The starting design is a 69-residue helical minibinder that rests, chiefly through its third and fourth helices, against a largely helical face of the ELMO domain of *Dictyostelium discoideum* ELMO domain-containing protein A. All structures and binding changes described here are computational predictions rather than experimental observations.

Target sequence: EHDALLMKLWSLTYPGVKLESRVSEQWKQMGFQGTDPCTDFRAMGIWGLDNLIYFAQNYNEKFRKIVNSQIDRKEREYPTATAGIVLTFELYNSIFKMGTPNLNPYNSTTSNTTSNTTSTTNIDDLPFFPLFFSHPHAFEEVYCTTFQILDSTWDDMNGTYMHFQKIMSSVKNLIITAL

Starting binder sequence: MKKTEIQIALEEFVKNGDDKSAAEKLIQAVVRARKSGKDTTDDPAAAFQYLLHALRHFDYKELKKLLKQ

Modelled complex:
């Protein structure tokens, strides 16, 4: 169960503020979609939560600034916790699953022939790819950098929740290009 | 022994701390090295770490320009 890790995330985000219960409207302040954060981790499981905790713990001031900045954005806010969960998914796919287009036969990855498309993108050609296997927190550090750039970019791209996924994917893809 | 452009930019970024001008030079050195196929450095883990810190200085529009060319 994720309860202890969720309480850790809460205390890192809102020190000294008591969480009413594990199921609470208070979680929406952090940008979870409902009152029970466990429902938000279905696709990535505990890994989505682990990355949020890593960011909140190792870059606490920046993480809390991102969470609190949504207040000033009002209707243009993005839900911080949801963004963090989606970012884990997007980064995992970009780093570990790039070059395999068979998840959706109608996708935009076009080789313009039959559905038997062989991607030639070699993940081993990324200069820093080996570090994801030998450096203990390489993935988490890319996660934190990408999240910070997403937040710093949001207003300049006229971010709204309607365009959330597109903006995140654009920032994530750009950061991966640097790797 | 001569230093690569990446190594020179990395040392400048470390020396100048979290300076945006030095961050820009590091990002550009990495991009140039990749386009030339000579993406070499004596310390890939350090270069990775400092590249991530350098990227944080810029928003999407700035990075798109820097990473494109």

On binder helix 3, Phe48 sits among target Phe128, Leu131, Ala138, Val142 and Leu179, while Leu52 and Arg56 meet the surface around target Glu141 and Thr145. On helix 4, Tyr60 nestles against target Thr153, Met157, Ser170, Val171 and Leu174, and Leu63 and Leu67 also reach target Leu174. From helix 2, Arg34 hydrogen-bonds to the target backbone at Thr177, Ala178 and Leu179. Each mutant is compared with its parent, the best design up to that point.

The first mutant, p.Pro44Tyr, ranks higher than the starting design and becomes the parent. Proline at this helix 3 position only grazes target Phe128 and Leu131, whereas tyrosine lies against both and against Pro127. The larger side chain probably covers more of this hydrophobic patch.

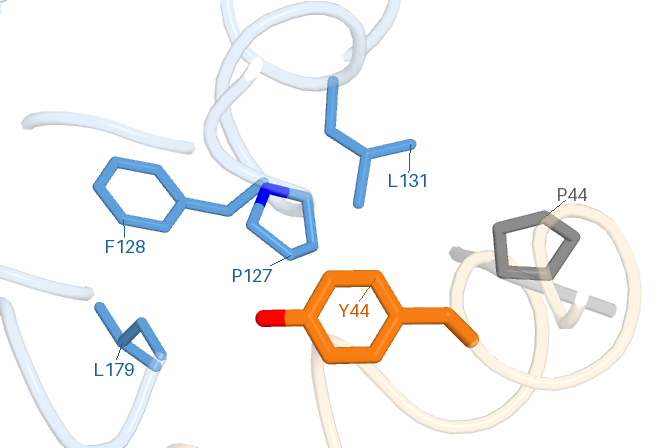
Close-up of p.Pro44Tyr, with the old side chain gray, the new one orange, and target Pro127, Phe128, Leu131 and Leu179 blue. Throughout, dashed lines are the polar contacts of just the one model drawn; only those that persist from model to model count as bonds in the text.

For p.His53Thr, the predicted effect is negative, and the mutation is dropped. His53 on binder helix 3 leans on target Tyr59, but threonine keeps no stable contact with the target. Its short, branched side chain seems unable to replace the meeting of the two rings.

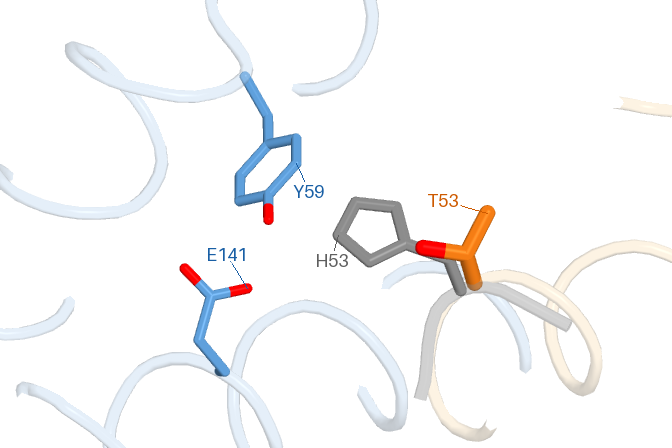
The p.His53Thr mutation beside target Tyr59 and Glu141.

The pair p.His53Asn + p.Tyr60Leu scores below the parent. It removes both the histidine that meets target Tyr59 and the helix 4 ring seated between target Thr153 and Leu174. The mutant cannot be placed reliably on the target, so its contacts are unknown, and neither mutation can be blamed alone.

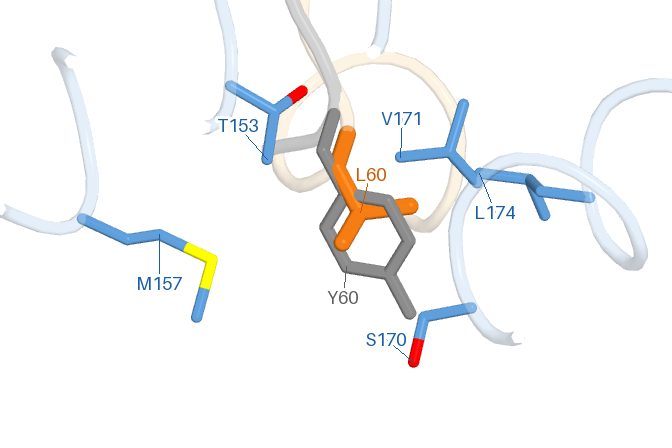
The p.Tyr60Leu mutation with target Thr153, Met157, Ser170, Val171 and Leu174.

Combining p.Gln49Asp + p.Leu51Tyr is predicted to strengthen binding greatly, and both helix 3 mutations are carried forward. Where Gln49 has no settled partner, Asp49 touches and hydrogen-bonds to target His135. Tyr51 exchanges the leucine's contact with target Leu179 for packing against Ala178 and a hydrogen bond to its backbone. Either new polar link could contribute, but their shares are not separated.

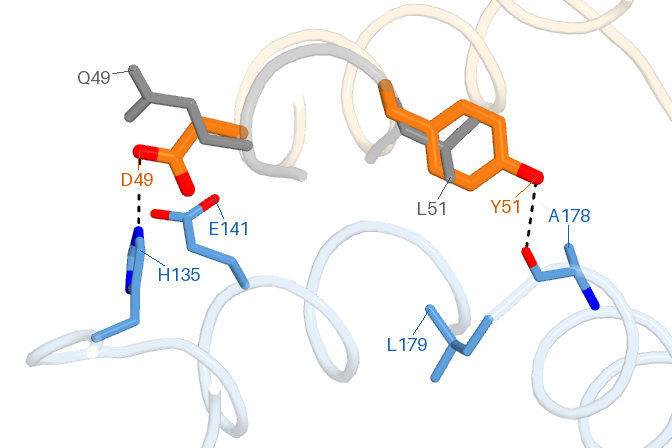
The p.Gln49Asp + p.Leu51Tyr mutations with target His135, Glu141, Ala178 and Leu179.

The mutant p.Asp49Asn + p.His53Tyr + p.Tyr60Ile ranks far lower than this new parent. It neutralizes the partner of target His135, enlarges the partner of target Tyr59, and puts a branched aliphatic group in place of the helix 4 ring. Loss of that ring is a plausible cause, although the modelled complex is too uncertain to confirm it.

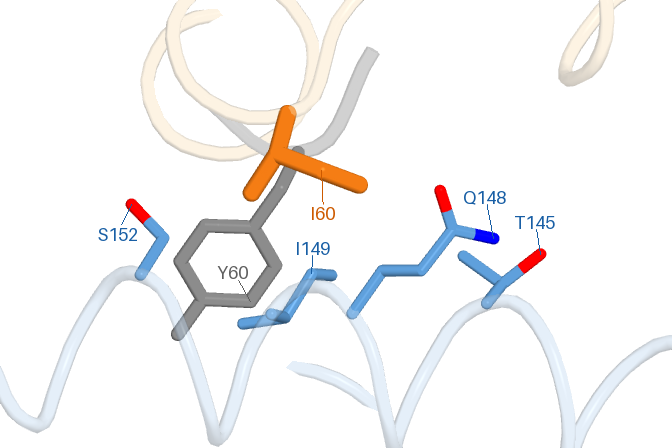
The p.Tyr60Ile mutation, with the old binder overlaid on the new pose, near target Thr145, Gln148, Ile149 and Ser152.

With p.Asp49Asn + p.Arg56Met, predicted binding is essentially unchanged, and the parent stays. Asn49 gives up the hydrogen bond to target His135, while Met56 keeps the arginine's contacts with target Thr145 and Gln148 and adds Ile149. A loss and a gain may cancel, or both may be small.

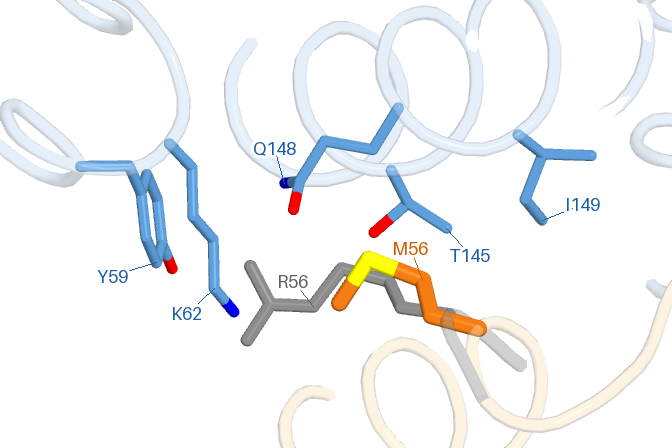
The p.Arg56Met mutation with target Thr145, Gln148 and Ile149.

On helix 3, p.Leu52Val + p.His53Arg + p.Leu55Trp probably ranks lower and is not kept. Val52 retains the leucine's contacts, and Trp55 spreads beyond target Thr145 and Ala178 to Val142, Ile175 and Leu179. However, Arg53 loses the histidine's hold on target Tyr59, and binder Asp49 loses its bond to target His135. The wider hydrophobic contact apparently brings no net benefit in this combination.

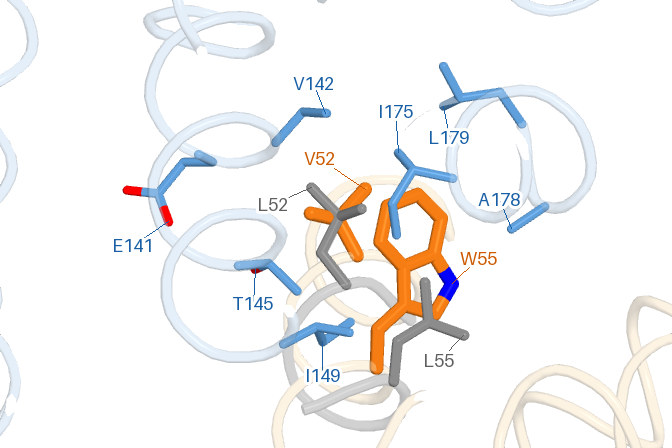
The p.Leu52Val + p.Leu55Trp mutations among target Glu141, Val142, Thr145, Ile175, Ala178 and Leu179.

Together, p.Tyr44Lys + p.Tyr51Met are predicted to weaken binding sharply. Lys44 reaches only target Pro127, leaving Phe128, Leu131 and the Leu179 backbone. Met51 still touches target Ala178 but has no hydroxyl to offer its backbone, and binder Asp49 parts from target His135. Lost hydrogen bonds and a charge beside a hydrophobic patch may both be costly.

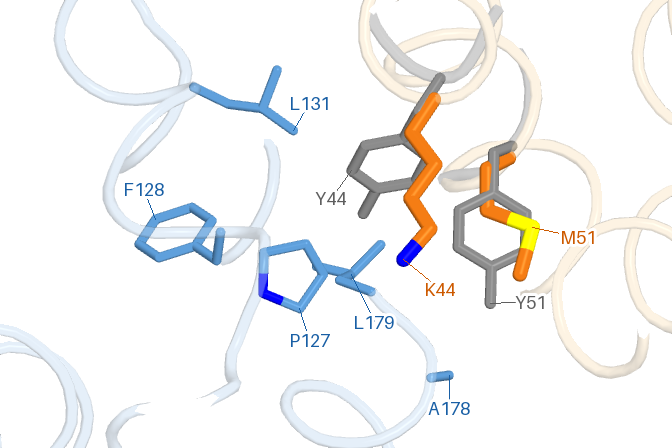
The p.Tyr44Lys + p.Tyr51Met mutations with target Pro127, Phe128, Leu131, Ala178 and Leu179.

The single mutation p.Arg34Val scores about level with the parent, which is retained. Valine on helix 2 rests against target Pro127 and forfeits the arginine's hydrogen bonds to the backbone of target Ala178 and Leu179. Those bonds therefore appear dispensable, perhaps because water can satisfy the same groups.

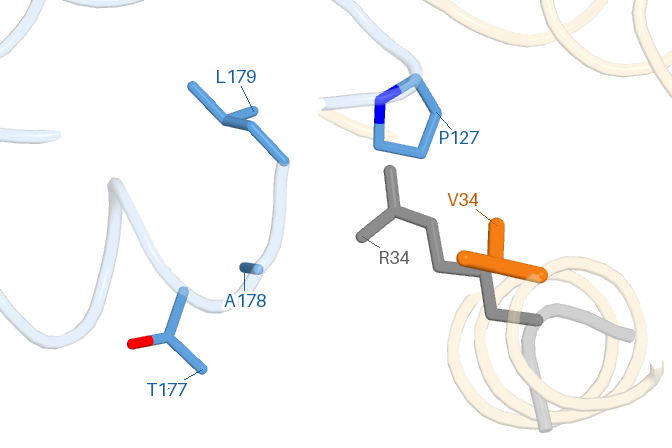
The p.Arg34Val mutation near target Pro127, Thr177, Ala178 and Leu179.

The predicted effect of p.Tyr51Trp + p.Tyr60Val + p.Leu67Val is strongly negative. Tryptophan lacks the hydroxyl that bonds to target Ala178, and the valines shorten helix 4 side chains that meet target Leu174. No dependable pose emerges to explain the result. Still, leucine, isoleucine and valine at binder position 60 all occur in lower-ranking mutants, suggesting that a ring matters there.

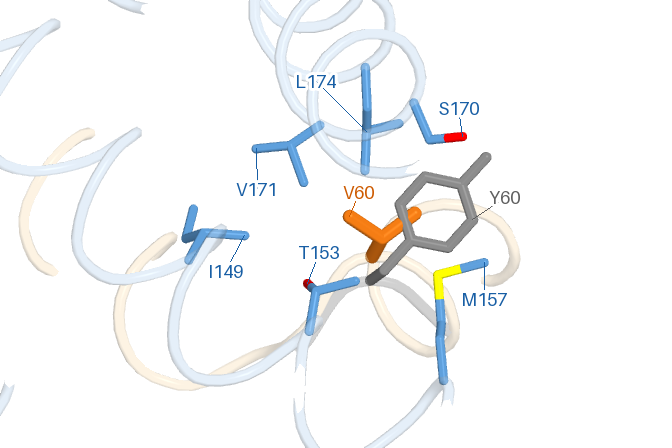
The p.Tyr60Val mutation with target Ile149, Thr153, Met157, Ser170, Val171 and Leu174.

Introducing p.Arg34Trp + p.Leu63Asn leaves the ranking much as it is, and neither mutation is adopted. Trp34 trades backbone hydrogen bonds for packing against target Pro127 and Ala178. On helix 4, Asn63 keeps target Leu174 but loses Ile149. Both positions seem tolerant, unless their effects offset each other. Binder His53 also leaves target Tyr59, so that contact may not always be needed.

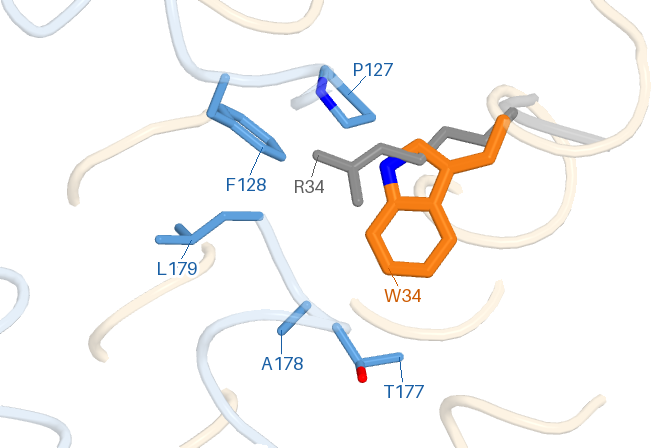
The p.Arg34Trp mutation with target Pro127, Phe128, Thr177, Ala178 and Leu179.

For p.Lys64Met, the predicted effect is neutral, so lysine remains. Methionine turns a glancing approach from helix 4 to target Leu174 into steady packing, while binder Asp49 loses target His135. The added nonpolar contact may be too minor to register, or may be balanced by losses elsewhere.

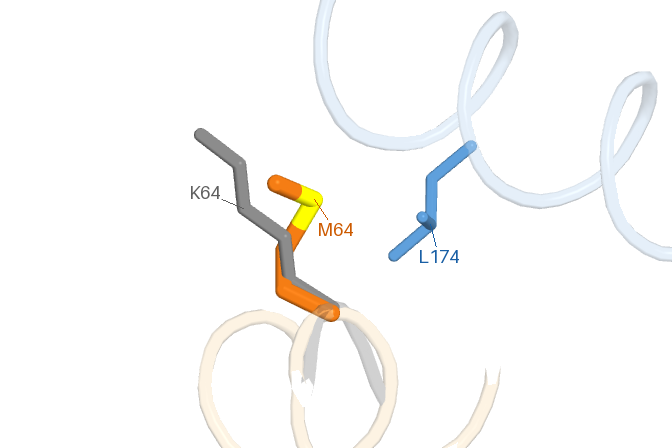
The p.Lys64Met mutation beside target Leu174.

The mutant p.Gly17Pro + p.Arg34Lys + p.Arg56Leu scores above the parent and replaces it. Leu56 keeps target Thr145 and Gln148 and adds Ile149, a natural partner for a nonpolar side chain. Lys34 lies against target Pro127 and bonds to the backbone of Thr177 and Ala178, where arginine bonds to Ala178 and Leu179. Pro17, like the glycine, has no lasting target contact but may stiffen its loop. No single mutation can be credited, particularly as Met56 makes the same contacts as Leu56 in a mutant that gains nothing.

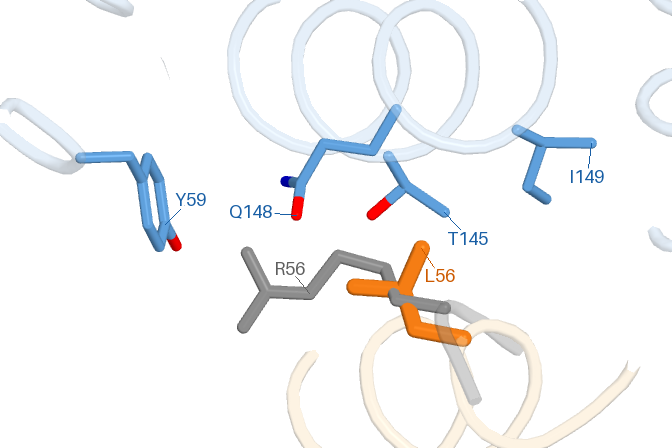
The p.Arg56Leu mutation with target Tyr59, Thr145, Gln148 and Ile149.

Against this parent, p.Ile8Lys + p.Tyr44Met + p.Asp49Gln ranks about equally and is set aside. Position 8 on helix 1 stays out of the interface. Of the tyrosine's target partners, Met44 keeps only Phe128, while Gln49 touches target His135 and hydrogen-bonds to Glu141 instead. That new bond may compensate, or nonpolar cover of target Phe128 may supply much of what position 44 contributes.

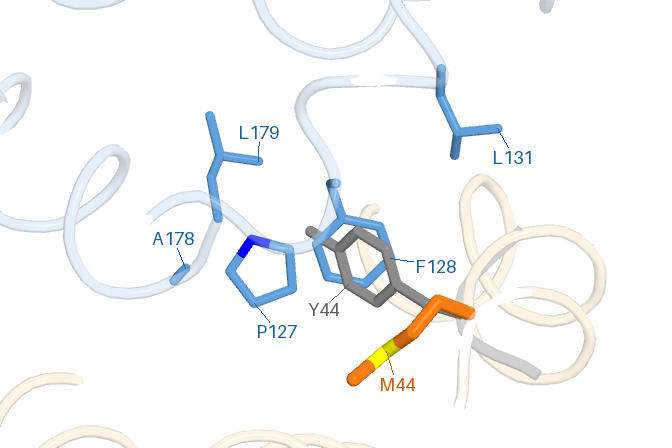
The p.Tyr44Met mutation with target Pro127, Phe128, Leu131, Ala178 and Leu179.

The mutation p.Tyr60Phe is predicted neither to strengthen nor to weaken binding appreciably, and tyrosine is kept. Phenylalanine meets the same target residues, Thr153, Met157, Ser170, Val171 and Leu174. Because only the hydroxyl is removed, the result suggests that this mostly nonpolar site depends on the ring.

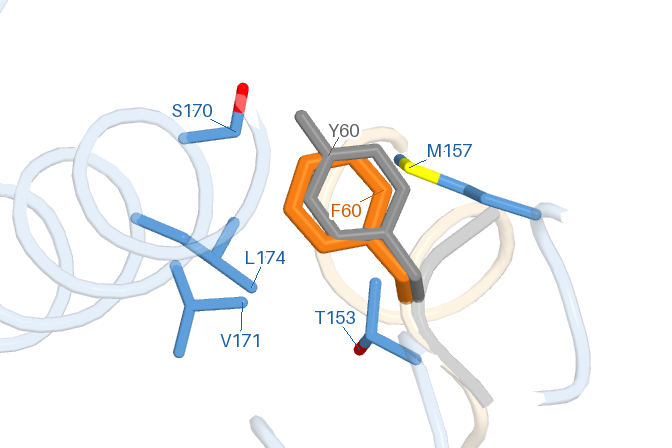
The p.Tyr60Phe mutation among target Thr153, Met157, Ser170, Val171 and Leu174.

The charge reversals p.Glu24Arg + p.Lys64Glu score on a par with the parent and are not taken forward. Position 24 on helix 2 has no stable target partner in either form, and position 64 only brushes target Leu174. Their peripheral placement probably explains the indifference to charge.

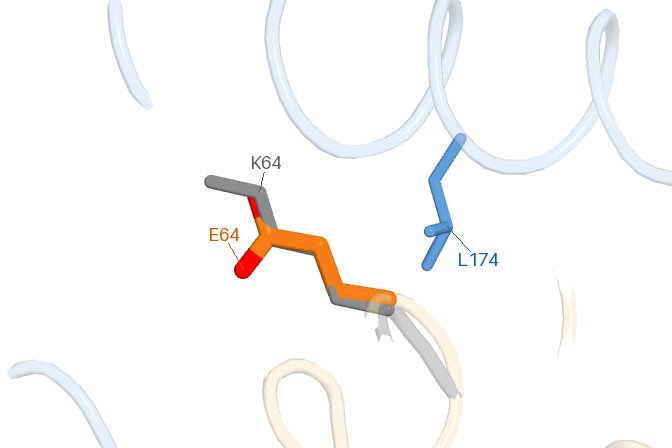
The p.Lys64Glu mutation next to target Leu174.

With p.Tyr44Phe + p.Asp49Gln + p.Asp59Ser, the ranking hardly moves, and the parent stands. Phe44 preserves packing against target Pro127, Phe128 and Leu131, and touches Leu179 without bonding to it. Gln49 loses the hydrogen bond to target His135, while Ser59 removes a binder loop charge near the similarly negative target Asp156. Relief of that repulsion might balance the lost bonds, or each effect might be slight.

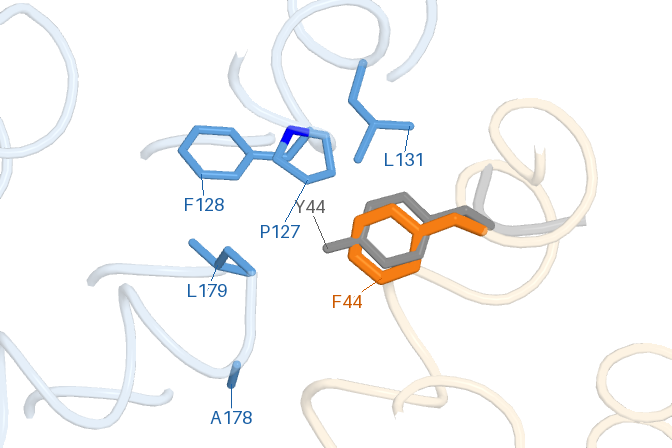
The p.Tyr44Phe mutation with target Pro127, Phe128, Leu131, Ala178 and Leu179.

The best design overall carries p.Gly17Pro + p.Arg34Lys + p.Pro44Tyr + p.Gln49Asp + p.Leu51Tyr + p.Arg56Leu. It ranks far higher than the starting design, and its interface is predicted with confidence.

Final binder sequence: MKKTEIQIALEEFVKNPDDKSAAEKLIQAVVRAKKSGKDTTDDYAAAFDYYLHALLHFDYKELKKLLKQ

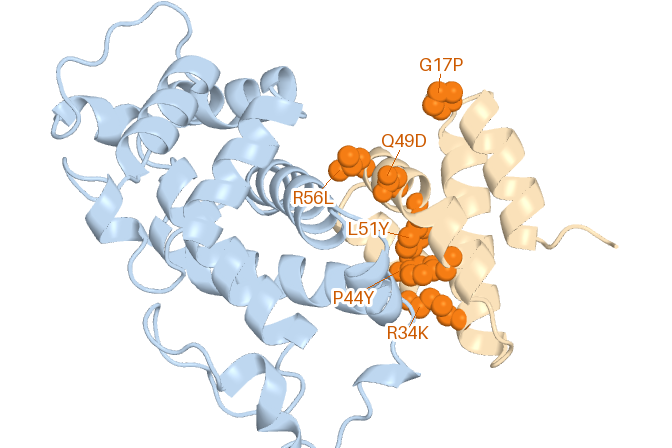
The whole final complex, with the target pale blue, the binder pale orange, and side chains that differ from the start as orange spheres.

Against this target, the predictions favor a hydrophobic face on binder helices 3 and 4, edged with hydrogen bonds. Position 44 suits a large, mostly nonpolar residue over the patch around target Phe128, and tyrosine there gives the only gain traced to a single mutation. Position 60 suits tyrosine or phenylalanine in the site lined by target Met157, Val171 and Leu174. The largest gain comes jointly from Tyr51, bonded to the target Ala178 backbone, and Asp49, bonded to target His135, although asparagine and glutamine at 49 are tolerated in some combinations. Binder Phe48, Leu52, Leu56, Leu63 and Leu67 complete the modelled nonpolar face, with their individual contributions untested, while positions 34 and 64 accept varied chemistry.

The predictions disfavor threonine in place of binder His53. On the less direct evidence of combined mutations, they also argue against aliphatic residues at position 60 and against pairing lysine at 44 with methionine at 51.